# Reshaping a minibinder against a Paenibacillus DUF1642 protein

The target was a DUF1642 domain-containing protein from Paenibacillus.

Target sequence: MSNVNKPVIPAEVADAIEELRTLRRGEATNRDILLRRERIGNPYYTALISIPYDTLMAALVNGYERELTEEQRKHDILREAYFELLGTEFASGINYTLTTLGVAVSGVNAE

Starting minibinder: MSLFELLDRLFRAGGIPEDSPEAQFIRAVVELVSDDVDLLLTAIDLIDEFAQRAFRRAGRDDAAERAAREFERARAFLERRRQ

In silico complex, binder last:
């Protein structure tokens, strides 16, 4: 089903969903995941309750995107700027600046 | 006044749109090293150098002069935090 209700969810929630889906060779259903949200004693409880129930259900049914960490967001911004400025001296300056600061950004000054 | 307010003044002085890739790069670098004043000073010096080259190559000497003043203000702000 193609659906525009594809939420962005915290990385820890996405990790929980993905781990639960690989348990018992992927036999955990969306219902099993939703039920774990209701059980305080399971290791995924804190992550699964951190977002609204309807958001978790939409993520399970429609798919989801991971919320980036702040560092990942900043690295994505740097990479996009670098490619938009390719062929200019400013792109060379970006590469040199990041390298001098010891900041490694894949696709810019690192693989 | 915060460092990001100084960056806003810099972008206005240099005529750098806030949604431009140049502005996005400068903000992201400053954010990545924001906890280390020595790294911030290094970043400001390097950005100053490349921005000045870019302004002069584009024939924008007045923007280069205005931006240079804002870079000096940013360095002074950071030097005070160092002490």
């Amino acid at each position: 089903m193609s659906n525009v209700n594809k939420p962005v969810i915290p990385a820890e929630v996405a990790d929980a969903i993905e781990e639960l889906r690989t348990l018992r060779r992927g036999e955990a259903t969306n219902r099993d995941i939703l039920l774990r949200r209701e059980r305080i004693g399971n290791p995924y409880y804190t992550a699964l309750i951190s977002i609204p129930y309807d958001t978790l259900m939409a993520a399970l049914v429609n798919g989801y995107e991971r919320e980036l960490t702040e560092e990942q967001r900043k690295h994505d911004i740097l990479r996009e700027a670098y490619f938009e400025l390719l062929g200019t001296e400013f792109a060379s300056g970006i590469n040199y600046t990041l390298t001098t600061l010891g900041v490694a950004v894949s696709g810019v000054n690192a693989e | 006044m915060s460092l990001f307010e100084l960056l806003d003044r810099l972008f206005r002085a240099g005529g750098i749109p806030e949604d431009s890739p140049e502005a996005q790069f400068i903000r992201a670098v400053v954010e990545l090293v924001s906890d280390d004043v020595d790294l911030l000073l290094t970043a400001i010096d390097l950005i100053d150098e490349f921005a000045q080259r870019a302004f002069r190559r584009a024939g924008r000497d007045d923007a280069a002069e205005r931006a240079a003043r804002e870079f000096e203000r940013a360095r002074a702000f950071l030097e005070r935090r160092r002490q």

All structures and outcomes here were computed, and none has been tested by experiment.

## Helix 2 and its neighbours on helix 3

The first trial, F25G+A43I, made the modelled interaction much weaker. On binder helix 2, Phe25 had rested against the target's Leu78, Phe90, Ile94 and Thr97, while Ala43 on helix 3 met target Leu101. The variant had no reliable placement on the target. Glycine probably emptied a largely hydrophobic site, though the bulkier isoleucine may also have hurt.

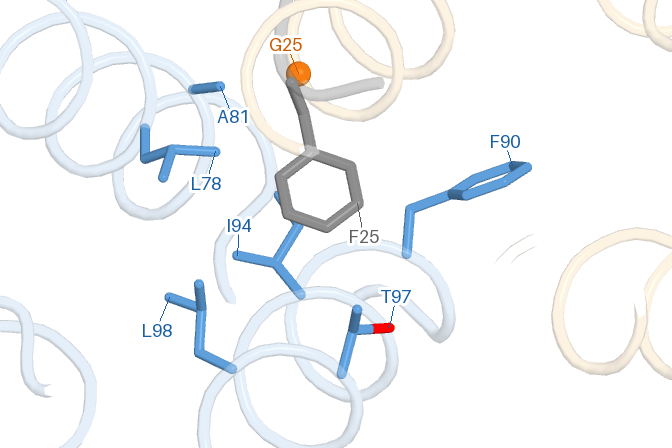
F25G near target Leu78, Phe90, Ile94 and Thr97, with the old side chain gray, the new one orange and target residues blue. Each close-up shows one of several predicted models, with close polar atoms joined by dashes; only those that persist from model to model count as bonds in the text.

V29A+V33I was predicted to weaken binding sharply. Val29 had only grazed target Leu78, Thr97, Leu98 and Leu101, and Val33 had brushed Leu101 and Val103. Such light contacts do not explain why the binding pose became uncertain.

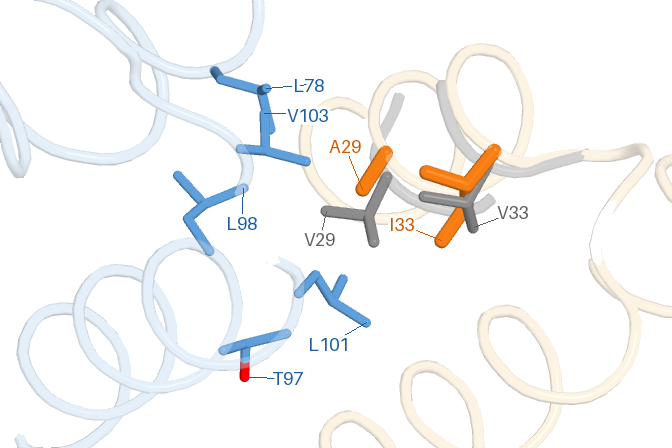
V29A+V33I, overlaid on the earlier design's pose, beside target Leu78, Leu98, Leu101 and Val103.

With L32A+F50Y, the modelled interaction got weaker. Leu32 had leaned on target Lys74 and His75, and Phe50, on helix 3, on target Gly93 and Tyr96. No dependable pose remained. Alanine may have been too short, or tyrosine's hydroxyl awkward in a close fit.

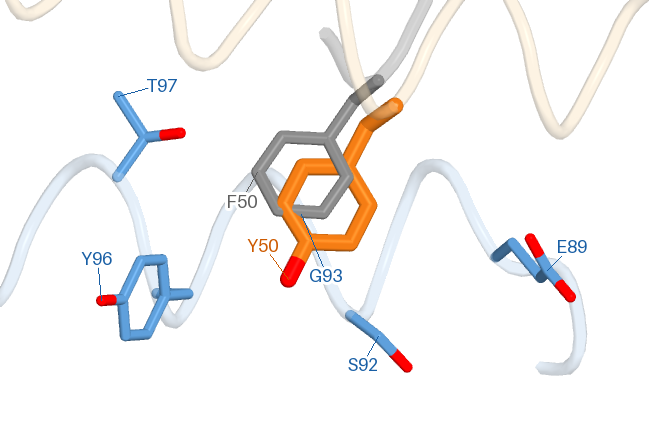
F50Y beside target Ser92, Gly93 and Tyr96.

F25L+L32F also lowered predicted binding, and left the binder's position unclear. Both sites stayed hydrophobic, but the ring facing target Leu78 and Ile94 was gone and a new one appeared where leucine had met Lys74 and His75. Shape presumably mattered as well as greasiness.

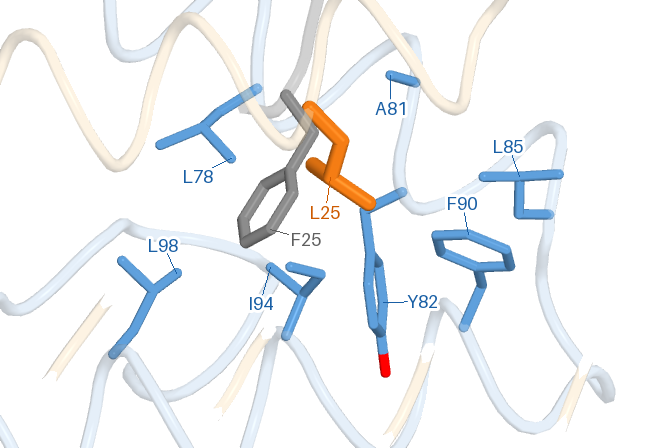
F25L among target Leu78, Phe90 and Ile94.

Predicted binding fell steeply with E22F+A43V. Glu22 on helix 2 had lain against target Leu85 and Phe90, which might seem inviting for a ring, yet no convincing complex formed. This was another loss involving a branched residue at binder position 43, hinting at little room beside target Leu101.

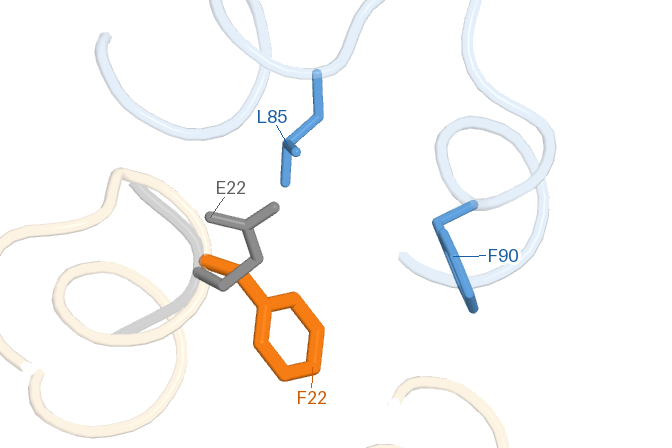
E22F next to target Leu85 and Phe90.

E31K+L46I weakened the modelled interaction. Glu31 on helix 2 had formed a salt bridge with target Arg73 and touched Lys74, so lysine could have introduced repulsion. Leu46 on helix 3 had sat against target Tyr96, Thr97 and Thr100. With the new pose uncertain, neither swap could be singled out.

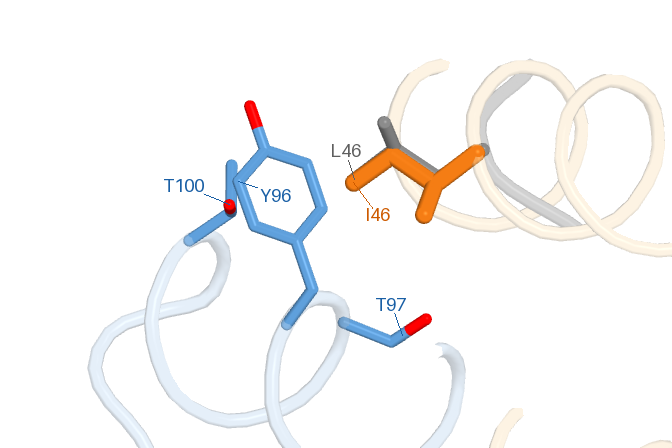
L46I facing target Tyr96, Thr97 and Thr100.

## Helix 3 and the target's Leu101

I26M+L39F left predicted binding far weaker, with no settled pose. Ile26 on helix 2 had made no consistent target contact, so any effect there was probably indirect. Leu39 on helix 3 had touched target Leu101, where a rigid ring may have fitted poorly.

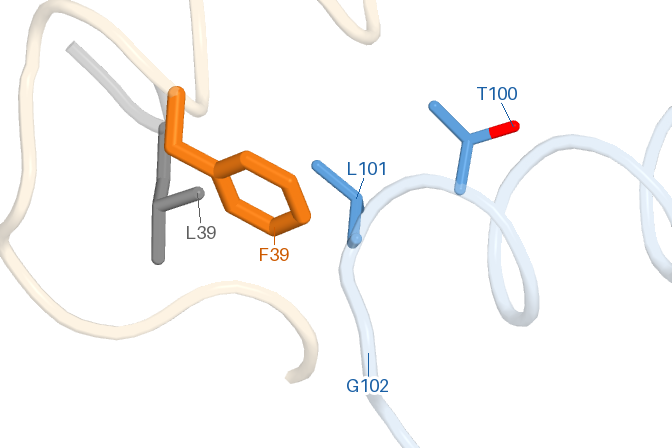
L39F, overlaid on the earlier design's pose, near target Thr100, Leu101 and Gly102.

The modelled interaction was much weaker for L39F+F50H too, and the binder could not be placed reliably. The repeat added suspicion about phenylalanine beside target Leu101. However, histidine also put a smaller, more polar ring where Phe50 had covered target Gly93 and Tyr96.

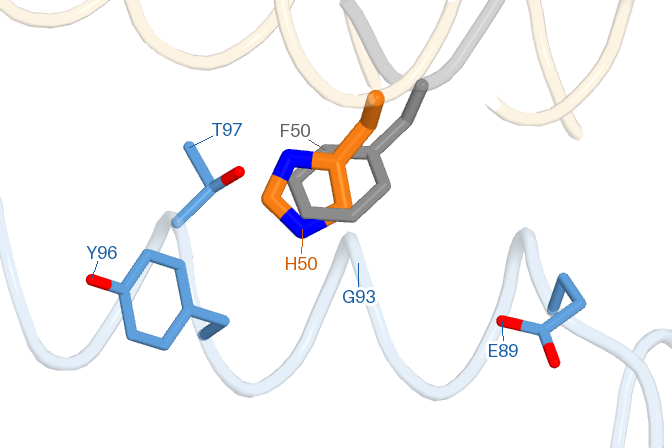
F50H near target Gly93, Tyr96 and Thr97.

Q24G+L39K was predicted to strengthen binding. Binder position 24, on helix 2, skimmed target Ile77 both before and after. Lys39 kept leucine's contact with target Leu101 and added a hydrogen bond to its backbone, while binder Arg53 gained a salt bridge with target Glu89. Lysine plausibly suited this helix end because its carbon chain can pack while its amine reaches a carbonyl, although its effect was not tested alone. Both swaps were carried forward as the running best.

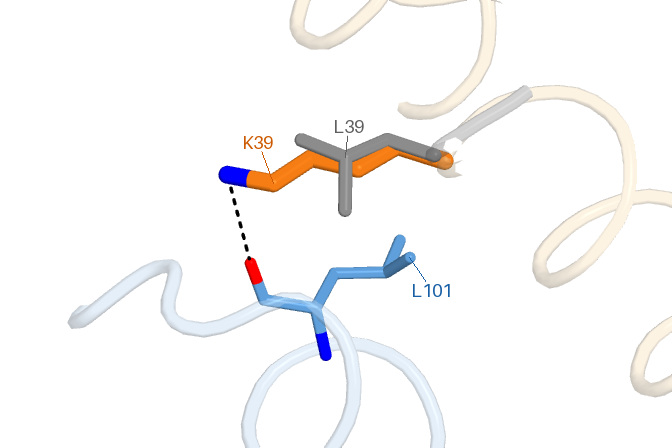
L39K beside target Leu101.

## The face along the target's Phe90, Gly93 and Tyr96

Against that running best, L46A+A54G gave a weaker modelled interaction. Ala46 still touched target Tyr96 and Thr97 but no longer reached Thr100. Further along helix 3, Ala54 had met target Phe90, whereas glycine merely brushed Glu89. Binder Leu32 picked up target Val103, but that apparently did not offset trimming both side chains.

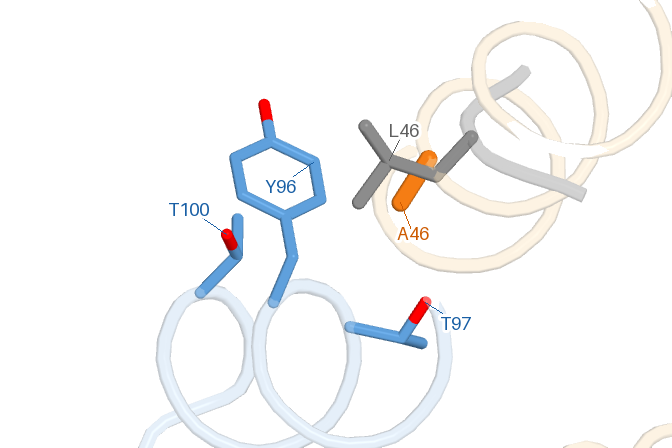
L46A opposite target Tyr96, Thr97 and Thr100.

F25I+F50R brought a large drop in predicted binding and no trustworthy pose. It removed both the ring facing target Leu78 and Ile94 and the one over Gly93. Glycine leaves a flat patch on a helix, which a charged, flexible arginine would probably cover poorly.

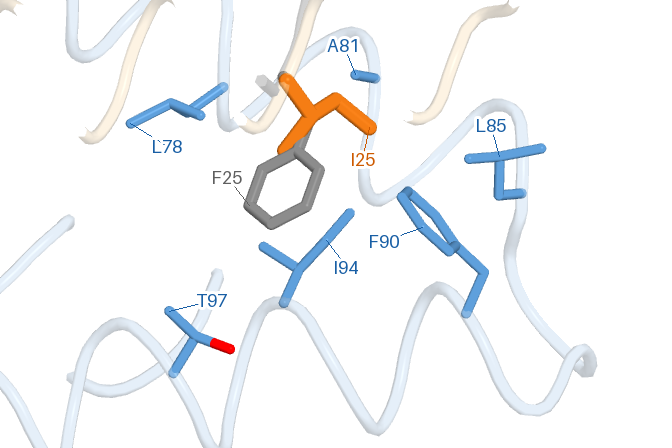
F25I among target Leu78, Phe90, Ile94 and Thr97.

For L32N+L46T, the modelled interaction got much weaker and the pose was again unresolved. Both leucines gave way to shorter, polar residues. Asparagine may have been a poor substitute against target Lys74 and His75, and threonine offered less surface to Tyr96, Thr97 and Thr100.

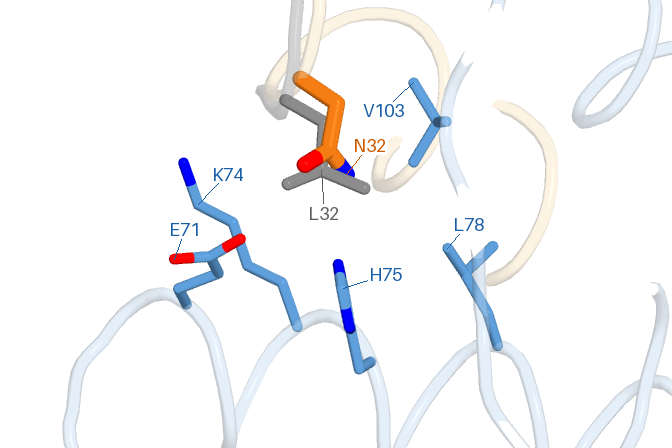
L32N near target Lys74, His75 and Leu78.

E22A+F50I was predicted to weaken binding greatly. Ala22 kept target Phe90 but lost Leu85, and Ile50 held Gly93 while trading Tyr96 for Phe90. Binder Lys39 also stopped packing against target Leu101, and Arg53 lost its salt bridge to Glu89. These distant losses suggested that helix 3 had shifted.

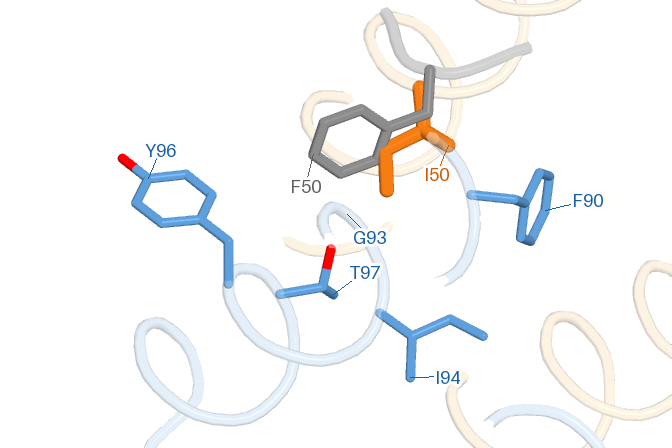
F50I beside target Phe90, Gly93 and Tyr96.

L46T+F77W left predicted binding about the same, and was not kept. Thr46 retained target Tyr96 and Thr97 but gave up Thr100, and binder Arg53 added packing against Glu89. Binder position 77, on helix 4, had no lasting target contact with either ring. Threonine was therefore tolerable here, pointing to L32N as the likelier problem in the earlier pair.

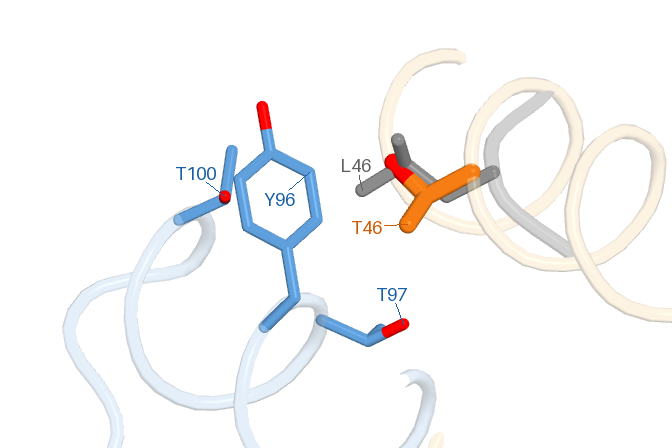
L46T next to target Tyr96, Thr97 and Thr100.

## Helix 2 and the patch around the target's Leu78 and Phe90

The modelled interaction weakened markedly with P21R+A54V, and no clear pose emerged. Compact Pro21, near the start of helix 2, had nestled against target Ala81, Glu84 and Leu85, while Ala54 adjoined target Phe90. Either larger replacement could have crowded its site.

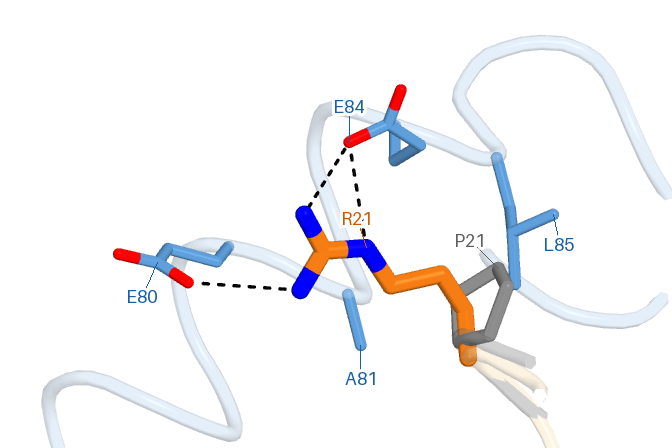
P21R near target Ala81, Glu84 and Leu85.

A28L+R53H made predicted binding much weaker, leaving the binder without a well-defined position. Ala28 had fitted against target Ile77 and Leu78, perhaps too closely to admit leucine. Histidine, shorter and mostly uncharged, was also unlikely to preserve Arg53's salt bridge to target Glu89.

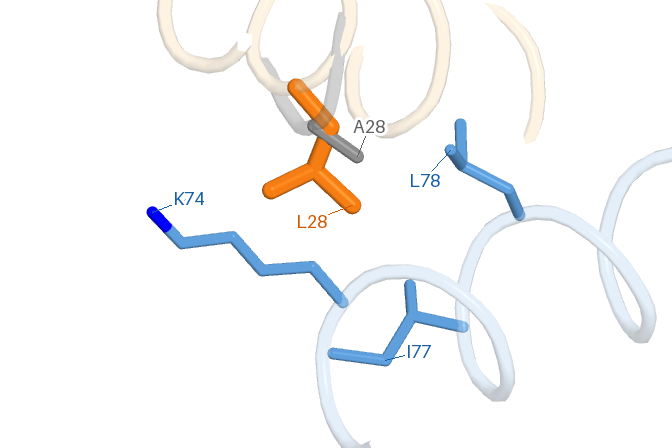
A28L beside target Lys74, Ile77 and Leu78.

With F25Y+A54G, the modelled interaction got much stronger. Tyr25 kept target Leu78 and Ile94 but no longer packed against Phe90 or Thr97, and Gly54 only grazed Glu89 and Phe90. Meanwhile, binder Ala51 gained target Phe90, Phe50 gained Ser92, and Arg53 exchanged its salt bridge with Glu89 for packing. Removing the methyl at position 54 may have let helix 3 settle differently. Because A54G had lost ground alongside L46A, any benefit seemed to depend on context, and neither swap could take sole credit. Both were kept.

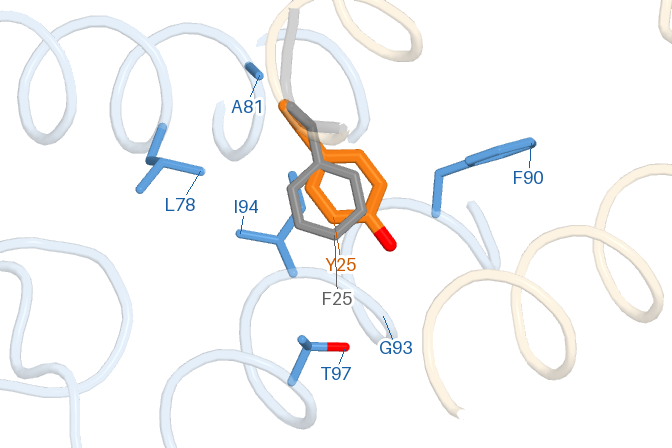
F25Y among target Leu78, Phe90, Ile94 and Thr97.

## What the target asks of a binder

The best design carried Q24G+F25Y+L39K+A54G. It had a confidently modelled interface and was predicted to bind much more strongly than the start.

Final minibinder: MSLFELLDRLFRAGGIPEDSPEAGYIRAVVELVSDDVDKLLTAIDLIDEFAQRGFRRAGRDDAAERAAREFERARAFLERRRQ

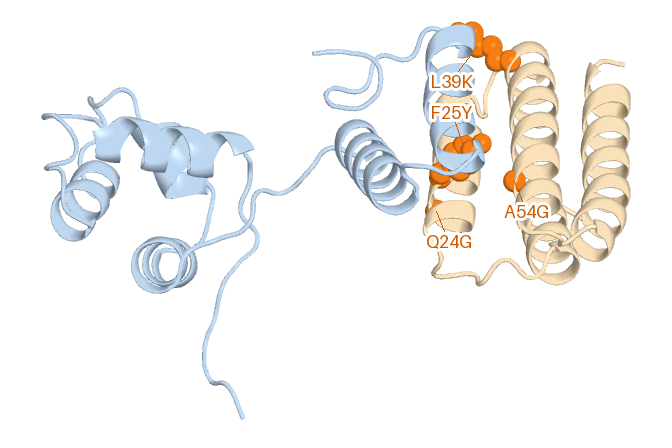
The final complex, with the target pale blue, the binder pale orange and side chains that differ from the start as orange spheres.

Since swaps always came in pairs, these preferences are inferences. On binder helix 2, the predictions favored an aromatic ring at position 25 against target Leu78 and Ile94, flanked by compact Pro21 and Ala28. They also favored keeping Glu22 against target Leu85 and Phe90, and Glu31 and Leu32 near Lys74.

On helix 3, they favored Phe50 over target Gly93 and Tyr96, with leucine or possibly threonine at 46. Near target Leu101, lysine did well at binder position 39, though its backbone hydrogen bond was not among the final contacts. At the other end, small residues at 51 and 54 lay beside target Phe90, and Arg53 and Arg57 faced Glu89, with Arg57 keeping a salt bridge.

The predictions argued against losing the ring at binder position 25, replacing Leu32 or Phe50, placing phenylalanine at 39, or adding bulk at 21, 28, 43 or 54. Even the lightly touching Val29 and Val33 were better left as they were.